Client: The target is UPF0235 protein DRP83_01880, from a Planctomycetota bacterium.

Target sequence: MKDIDKLDIRDVPGGAVVAVKVTANSSRDKVLGVLGGALKIATATAPERGRANRAIAEILARSLGVSRRDVAVSAGLTSPHKEFTVSGISAGWLREKLEQV

Starting nanobody, numbered sequentially: QVQLQESGGGLVQAGGSLRLSCAASGTTFSIDIMGWYRQAPGKEREFVATIADDGRTNYADSVKGRFTISRDNAKNTVYLQMNSLKPEDTAVYYCAVLIRLEIVKHYWGQGTQVTVSS

The predicted pose of the binder on its target:
Amino acid sequence: MKDIDKLDIRDVPGGAVVAVKVTANSSRDKVLGVLGGALKIATATAPERGRANRAIAEILARSLGVSRRDVAVSAGLTSPHKEFTVSGISAGWLREKLEQV
Amino acid sequence: QVQLQESGGGLVQAGGSLRLSCAASGTTFSIDIMGWYRQAPGKEREFVATIADDGRTNYADSVKGRFTISRDNAKNTVYLQMNSLKPEDTAVYYCAVLIRLEIVKHYWGQGTQVTVSS
């Protein structure tokens, strides 16, 4: 994935956080790339916050090869500008995996 | 409000061992991840090890084979057994706790100093 070195990823207690920018009501679920330090993700899900957050967590879990239980929103519950935490791994691990997406 | 109490830090000679402990209190929720991070002078805080409530572990490459993380779920306590210590392991060690609720909550401890002399 291009520009992964510009992606805002950091260690937090118990995991790593990635900044995400969400586009709802898209034609499909997809990781679009990096823009403005955030991972852009499109979802076909309606823009209702709970549905989009669950869809984004699922897209991330599948892209990273981790359990869905290990991915959750950690900031921006009601905003298209969100943070998602991947539990039990380092920021370095998360960046390395995202390079392969 | 989650509170973390670290203990077990100190001064040890190279090749020695220390055992760190961190007890978490102030929550009725299950703690999903417990872990350890460290910060050496002039460096950024770095990942050391994590352990999930089901026992899954993850280690930084620099500590694999020397450090062992464990937890006691009944006591909400995480441990770090540090063997074969090197001067490069000198740092403040921070306990870390992650709880998955509607939104992820995470907490740092205050830190405990580990100093390894040659």

Consultant: All the structures and binding effects here are computed estimates that would need confirming by experiment.

Client: How does binding shift, if at all, with Ile33→Phe + Leu98→Asp + Arg100→Leu? Ile33 in CDR1 and Leu98 in CDR3 rest on target Gly14 and Ser87, while Arg100 hydrogen-bonds to target Arg69's backbone and pairs with Asp70.

Consultant: Predicted binding falls sharply, and no reliable pose emerges. Burying a charge and removing a salt bridge could both contribute. The starting design remains our template.

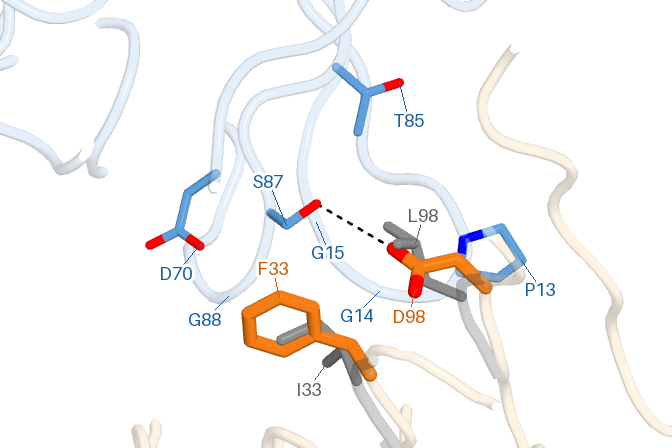
Ile33→Phe and Leu98→Asp near target Gly14, Ser87 and Gly88, with old side chains gray, new ones orange and target residues blue. The close-ups each come from a single predicted structure, whose polar contacts are dashed; some don't hold up in repeat predictions, and the text doesn't count them.

Client: Suppose Thr50→Val + Asp53→His + Asp54→Asn were introduced in CDR2. What would happen? Thr50 hydrogen-bonds to target Gly88's backbone, and both aspartates pair with target Arg69.

Consultant: Probably little change in binding, so the template stays. Val50 still touches target Gly88, but the hydrogen bond and both salt bridges disappear, suggesting they are dispensable here.

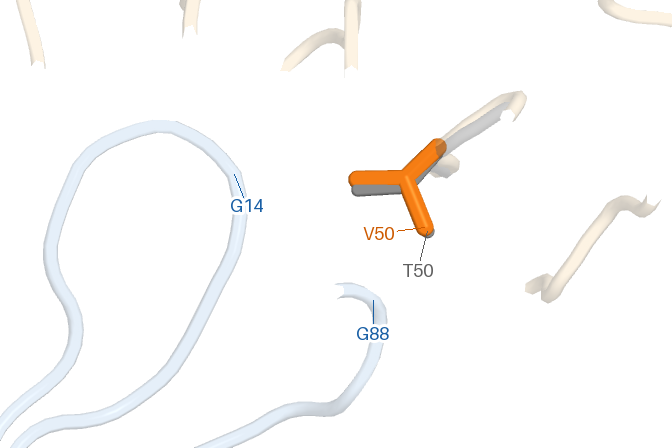
Thr50→Val beside target Gly14 and Gly88.

Client: Which direction does binding move with Asp54→Leu + Leu98→Phe? These replace a partner of target Arg69 and the leucine against target Gly14.

Consultant: Steeply downward in the prediction, with no dependable pose. Since the Asp54 salt bridge seemed expendable, I suspect crowding by the ring at 98.

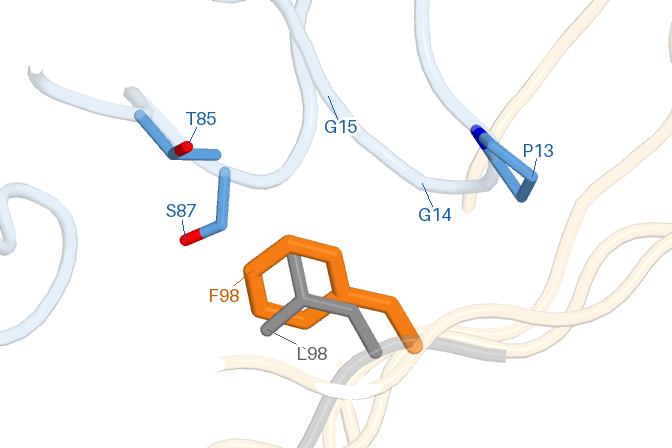
Leu98→Phe among target Gly14, Thr85 and Ser87.

Client: Should Ile33→Val + Asn58→Arg be avoided? Ile33 touches target Gly14, Ser87 and Gly88, and Asn58 in CDR2 hydrogen-bonds to that last glycine's backbone.

Consultant: Not necessarily; the pair is predicted to be neutral, and the template stands. Val33 still reaches both target glycines, while Arg58 keeps the hydrogen bond and leans on target Ile89. The main interactions survive, which may explain the tolerance.

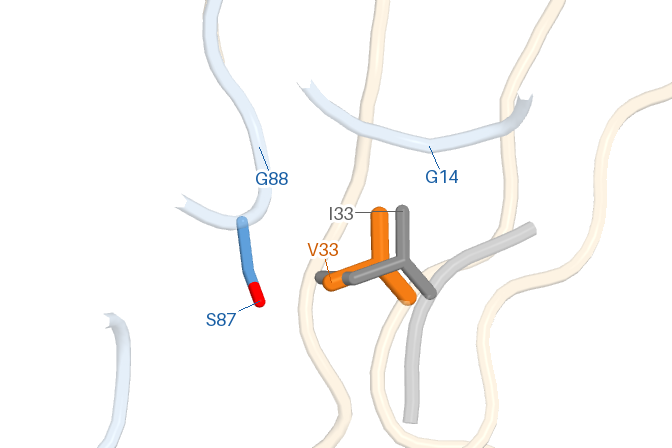
Ile33→Val beside target Gly14, Ser87 and Gly88.

Client: Can you tell me how binding shifts with Asn58→Met + Leu98→Arg, again at the contacts with target Gly88 and Gly14?

Consultant: It shifts far downward in the model, which finds no convincing pose. Methionine's side chain cannot donate a hydrogen bond, and arginine brings charge into a packed spot. Either might be responsible.

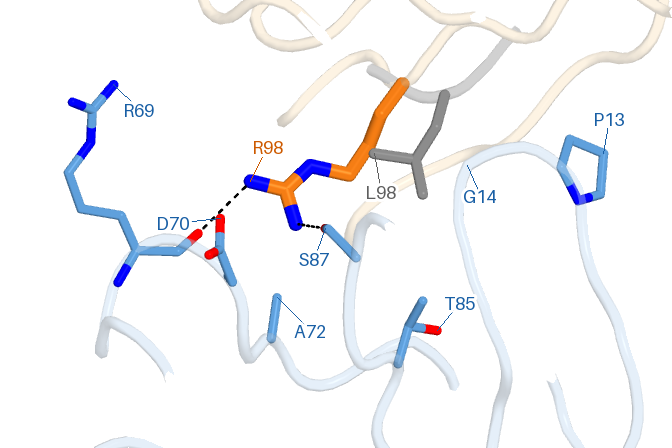
Leu98→Arg near target Gly14, Arg69, Asp70 and Ser87.

Client: Suppose we introduce Ala96→Tyr + Arg100→Glu in CDR3. Ala96 sits against target Pro13, and Arg100 engages target Arg69 and Asp70.

Consultant: Binding would probably weaken greatly, and the pose becomes uncertain. Tyrosine may not fit in alanine's space, and glutamate could repel target Asp70.

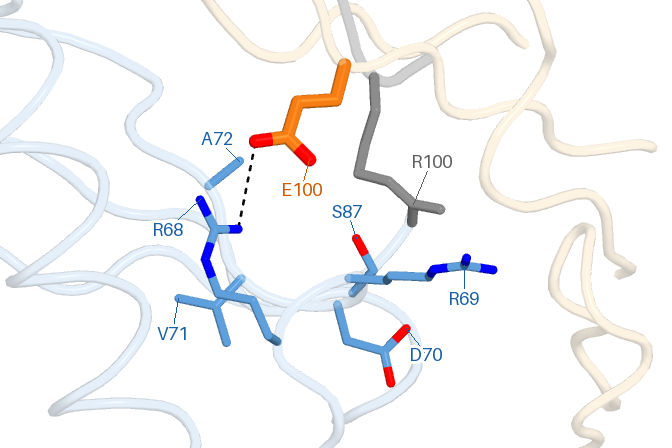
Arg100→Glu near target Arg68, Arg69 and Asp70.

Client: Which way does binding go with Ile33→Tyr + His106→Gly? Ile33 lies over target Gly14, Ser87 and Gly88, and His106 in CDR3 meets target Val12 and Pro13.

Consultant: Upward, by prediction, and this variant becomes the template. Tyr33 hydrogen-bonds to target Asp70 and lies against Ser87 and Gly88, while Gly106 only grazes target Pro13. The new polar contact may help, but the two mutations cannot be separated.

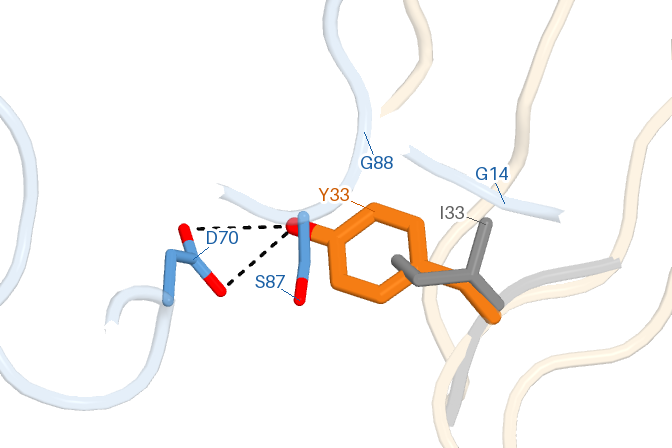
Ile33→Tyr among target Gly14, Asp70, Ser87 and Gly88.

Client: Should we steer clear of Asn58→Ala + Val97→Phe + Ile103→Leu? Asn58 bonds to target Gly88. In CDR3, Val97 skims target Pro13, and Ile103 covers target Val73, Ser74 and Leu77.

Consultant: As a set, yes: predicted binding drops heavily. Phe97 and Leu103 keep their predecessors' contacts, but Ala58 loses the hydrogen bond, a plausible cause. Binder Asp32 also loses a salt bridge to target Arg69, and framework Tyr37 its bond to target Gly14.

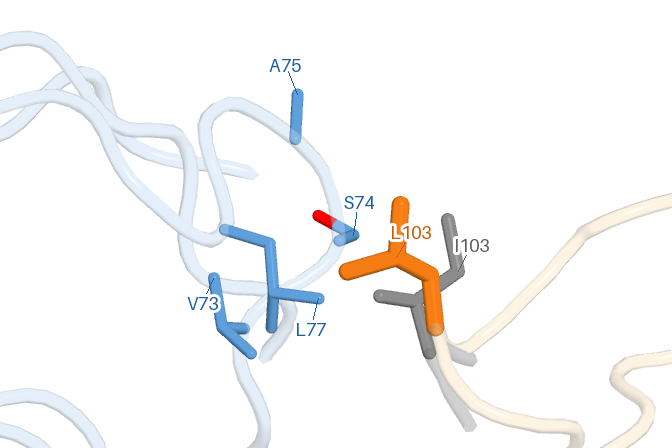
Ile103→Leu beside target Val73, Ser74 and Leu77.

Client: How does binding shift with Thr50→Gln alone? The threonine fits against target Gly14 and Gly88, bonding to the latter's backbone.

Consultant: Sharply downward, according to the model. Gln50 keeps the bond but no longer lies snugly on Gly88, and framework Tyr37 and Phe47 lose their packing against target Asp11 and Ser90. The longer side chain probably pushes the surfaces apart.

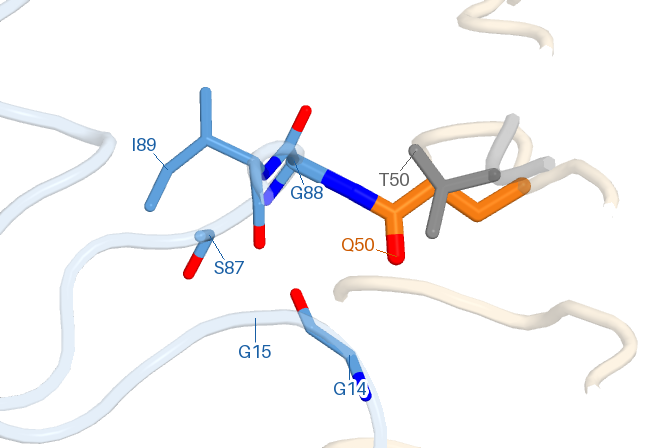
Thr50→Gln near target Gly14, Gly88 and Ile89.

Client: What would happen with Ser30→Arg + Tyr33→Val + Ile103→Leu? Ser30 in CDR1 has no lasting target contact, Tyr33 bonds to target Asp70, and Ile103 covers target Val73, Ser74 and Leu77.

Consultant: Binding would likely improve, so this is the new template. Arg30 makes no stable contact, Val33 trades the Asp70 bond for packing on target Gly14 and Gly88, and Leu103 covers the same patch. The contacts don't explain the gain, though tyrosine's hydrogen bond appears unnecessary.

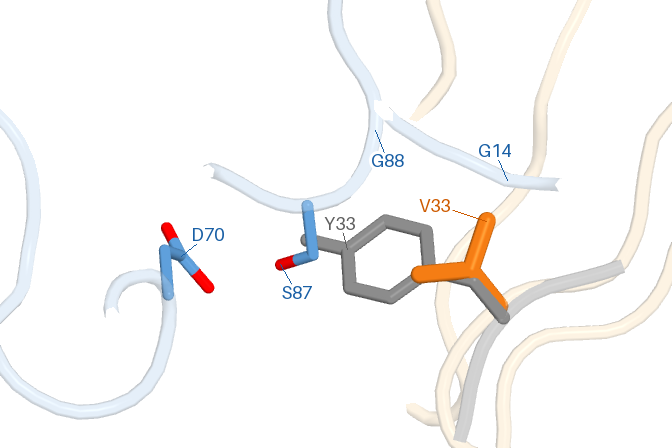
Tyr33→Val among target Gly14, Asp70, Ser87 and Gly88.

Client: Where does binding move with Phe29→Tyr + Arg100→Lys + Gly106→His? Phe29 in CDR1 has no regular target partner, Arg100 bonds to target Arg69's backbone near Arg68, and Gly106 brushes target Pro13.

Consultant: Nowhere; the prediction stays about flat, and we keep the template. Tyr29 finds no partner, Lys100 retains the bond, and His106 regains target Val12 and Pro13. Binder Asp32 and Leu98 release target Arg69 and Ser87, respectively, so gains and losses may cancel.

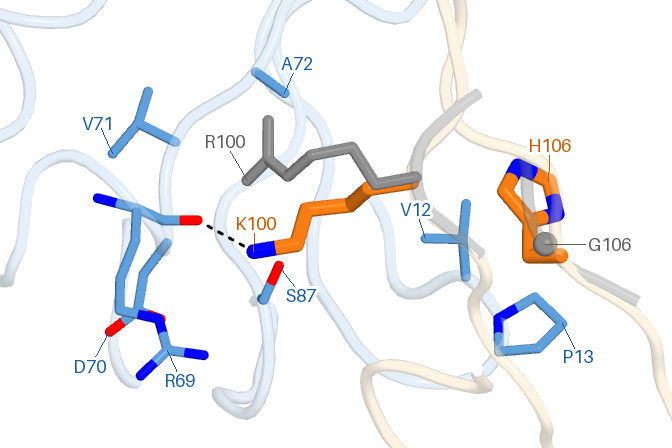
Arg100→Lys and Gly106→His near target Val12, Pro13, Arg69 and Asp70.

Client: Should Asn58→Thr + Arg100→Gly + Gly106→Val be avoided? The old residues bond to target Gly88, bond to target Arg69 and brush target Pro13, respectively.

Consultant: Yes, computed binding collapses, leaving no trustworthy pose. The shorter residues at 58 and 100 may fail to reach the target backbone, though no single mutation can be blamed.

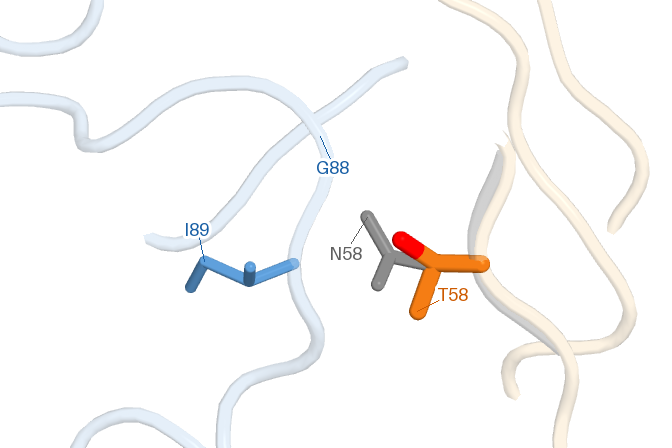
Asn58→Thr, laid onto the template's pose, beside target Gly88 and Ile89.

Client: How does binding respond to Asp32→Glu + Ala96→Gly? Asp32 in CDR1 pairs with target Arg69, and Ala96 rests on target Pro13.

Consultant: It is predicted to decline. Both new residues make only glancing contact, and binder Val104 loses its backbone hydrogen bond with target Val73. Removing alanine's methyl group may loosen the fit, though the glutamate could also contribute.

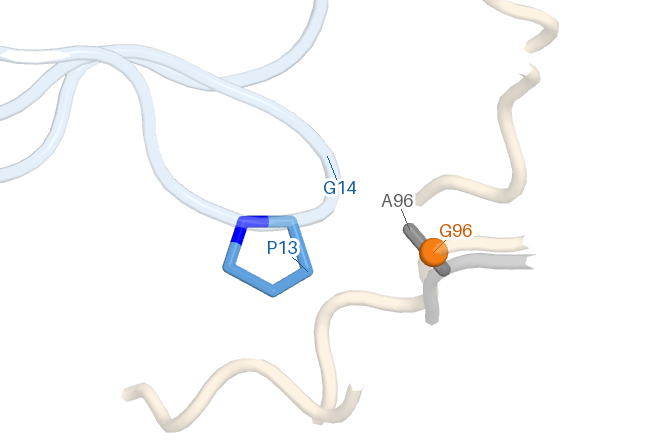
Ala96→Gly beside target Pro13 and Gly14.

Client: Suppose Leu98→Ile were introduced by itself. The leucine currently touches target Gly14, Thr85 and Ser87.

Consultant: Binding would probably weaken a great deal. Ile98 exchanges target Thr85 for Pro13, and binder Val33 comes off target Gly14. The two side chains are equal in size and similarly hydrophobic, so shape seems decisive: isoleucine branches closer to the backbone.

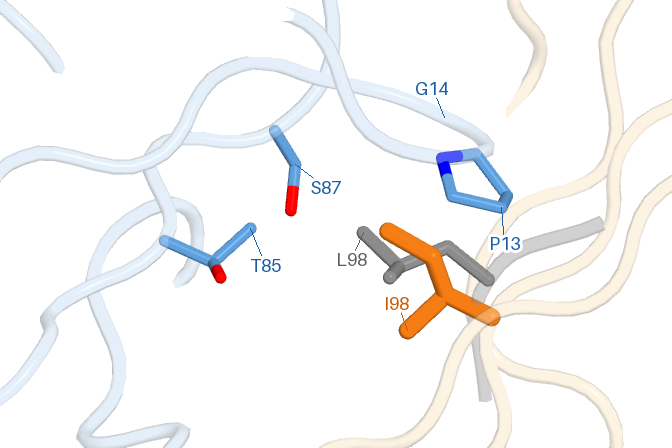
Leu98→Ile among target Pro13, Gly14, Thr85 and Ser87.

Client: Which direction does binding take with Ala96→Val, at the contact with target Pro13?

Consultant: Far downward, in the prediction. Val96 touches target Gly14 as well as Pro13, but binder Val33 loses its packing on that glycine, and Tyr37 its hydrogen bond to it. The extra bulk likely nudges the target loop out of place.

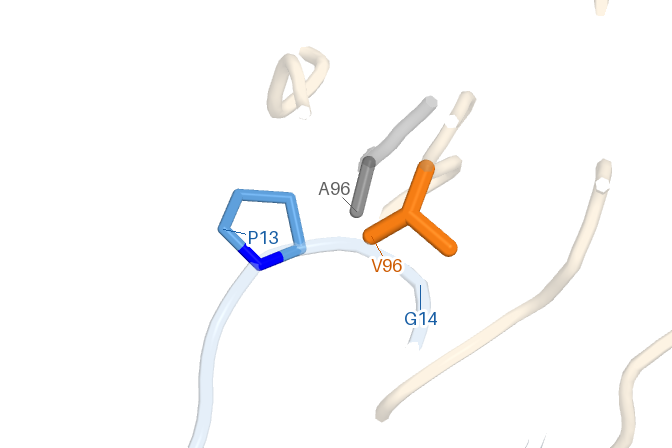
Ala96→Val beside target Pro13 and Gly14.

Client: Is Arg56→Glu + Leu103→Met one to avoid? Arg56 in CDR2 pairs with target Asp70 but sits near target Arg69, and Leu103 covers target Val73, Ser74 and Leu77.

Consultant: Yes, expected binding drops. Glu56 finds no lasting partner despite the nearby positive charge, and Met103 misses target Val73. Either the lost salt bridge or the poorer packing could account for it.

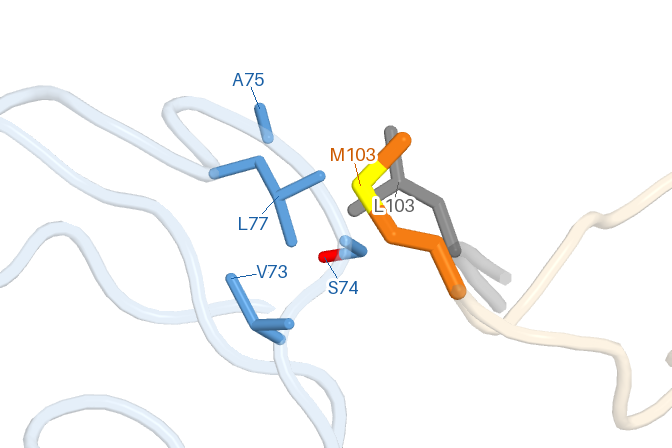
Leu103→Met beside target Val73, Ser74 and Leu77.

Client: How does binding shift with Arg100→Lys on its own? The arginine bonds to target Arg69's backbone, close to the positive charge of target Arg68.

Consultant: It shifts upward in the model, and this becomes the template. Lys100 preserves the bond without approaching Arg68, so reduced repulsion may explain the gain. It comes despite binder Asp32 and Leu98 again releasing target Arg69 and Ser87.

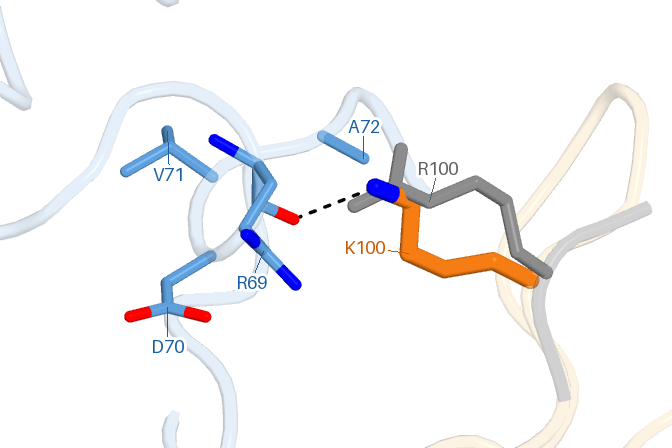
Arg100→Lys near target Arg69, Asp70 and Ala72.

Client: What would Thr50→Ser + Asn58→Val + Glu102→Arg do? Thr50 and Asn58 both bond to target Gly88, and Glu102 in CDR3 leans on target Leu77.

Consultant: Binding would likely weaken severely. Ser50 keeps its bond, Val58 merely skims target Gly88 and Trp93, and Arg102 loses contact. Binder Val104 also stops pairing with target Val73's backbone, so both the CDR2 and CDR3 anchors seem to loosen.

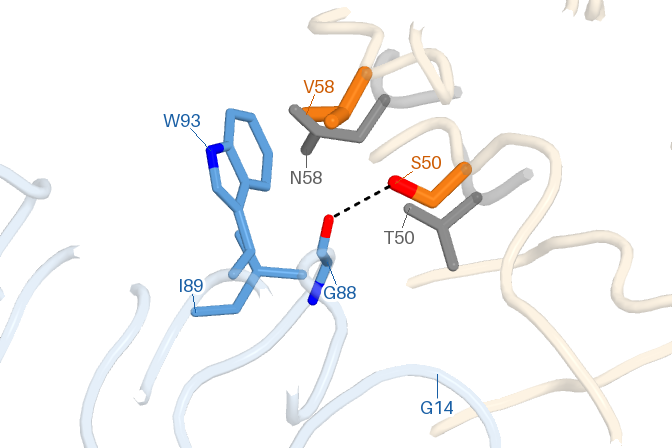
Thr50→Ser and Asn58→Val near target Gly88, Ile89 and Trp93.

Client: Which way does binding move with Thr50→Ser + Leu98→Phe? Thr50 bonds to target Gly88, and Leu98 rests on target Gly14.

Consultant: Strongly downward, by prediction. Ser50 holds its bond and Phe98 adds target Thr85 and Ser87, but binder Tyr37, Glu102 and Leu103 lose contacts with target Gly14, Leu77 and Val73, respectively. The ring probably acts as a wedge, although serine may share the blame.

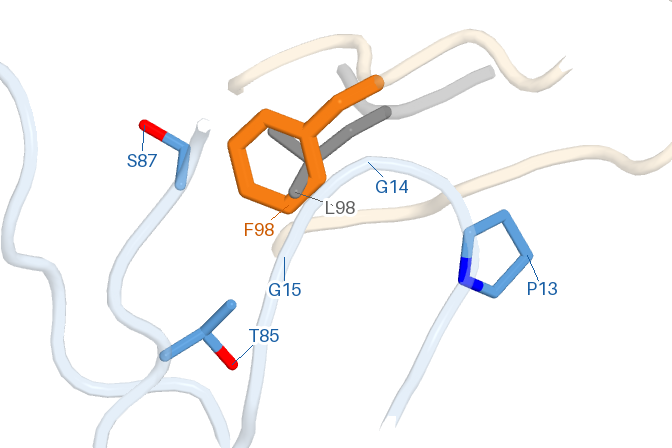
Leu98→Phe among target Gly14, Thr85 and Ser87.

Client: Which design comes out best overall?

Consultant: The template carrying Ser30→Arg + Ile33→Val + Arg100→Lys + Ile103→Leu + His106→Gly. It is predicted to bind far better than the start, with a confidently modelled interface.

Final sequence: QVQLQESGGGLVQAGGSLRLSCAASGTTFRIDVMGWYRQAPGKEREFVATIADDGRTNYADSVKGRFTISRDNAKNTVYLQMNSLKPEDTAVYYCAVLIKLELVKGYWGQGTQVTVSS

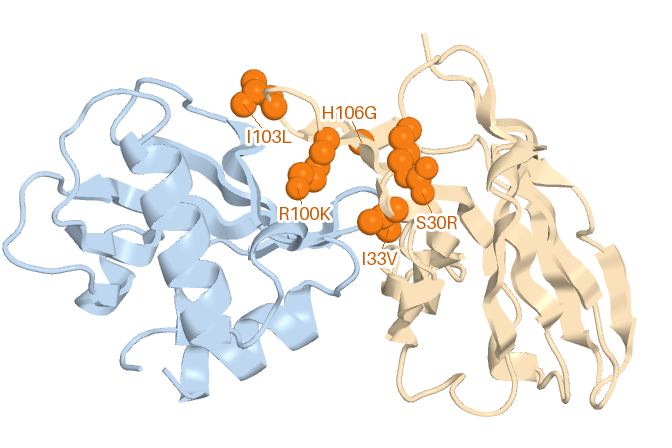
The final complex, with the target pale blue, the binder pale orange and side chains that differ from the start as orange spheres.

Client: So what does this target want from a binder?

Consultant: The predictions favor a close fit around the target's Pro13–Gly14 loop. Keep a small alanine at binder position 96 and leucine at 98, where even valine and isoleucine, respectively, are costly. Framework Tyr37 bonds to that loop's backbone and Trp108 rests against it, though neither is varied here. Position 33 is more forgiving, accepting isoleucine, valine or tyrosine.

At target Gly88, they favor a compact residue at binder position 50 and a hydrogen-bond donor with enough reach at 58, either asparagine or arginine. Along the target strand from Ala72 to Ser74, the binder wants leucine or isoleucine at 103, with Val104 pairing backbone to backbone. Near target Arg69 and Asp70, lysine is preferred at 100 and Arg56 is worth keeping, while the salt bridges to Arg69 appear to matter less.

Avoid added bulk at 50, 96 and 98. Be wary of losing the donor at 58 or the positive residue at 100, although that evidence comes only from combined mutations. Above all, the predictions discourage gaining a local contact at the cost of the surrounding packing and backbone hydrogen bonds.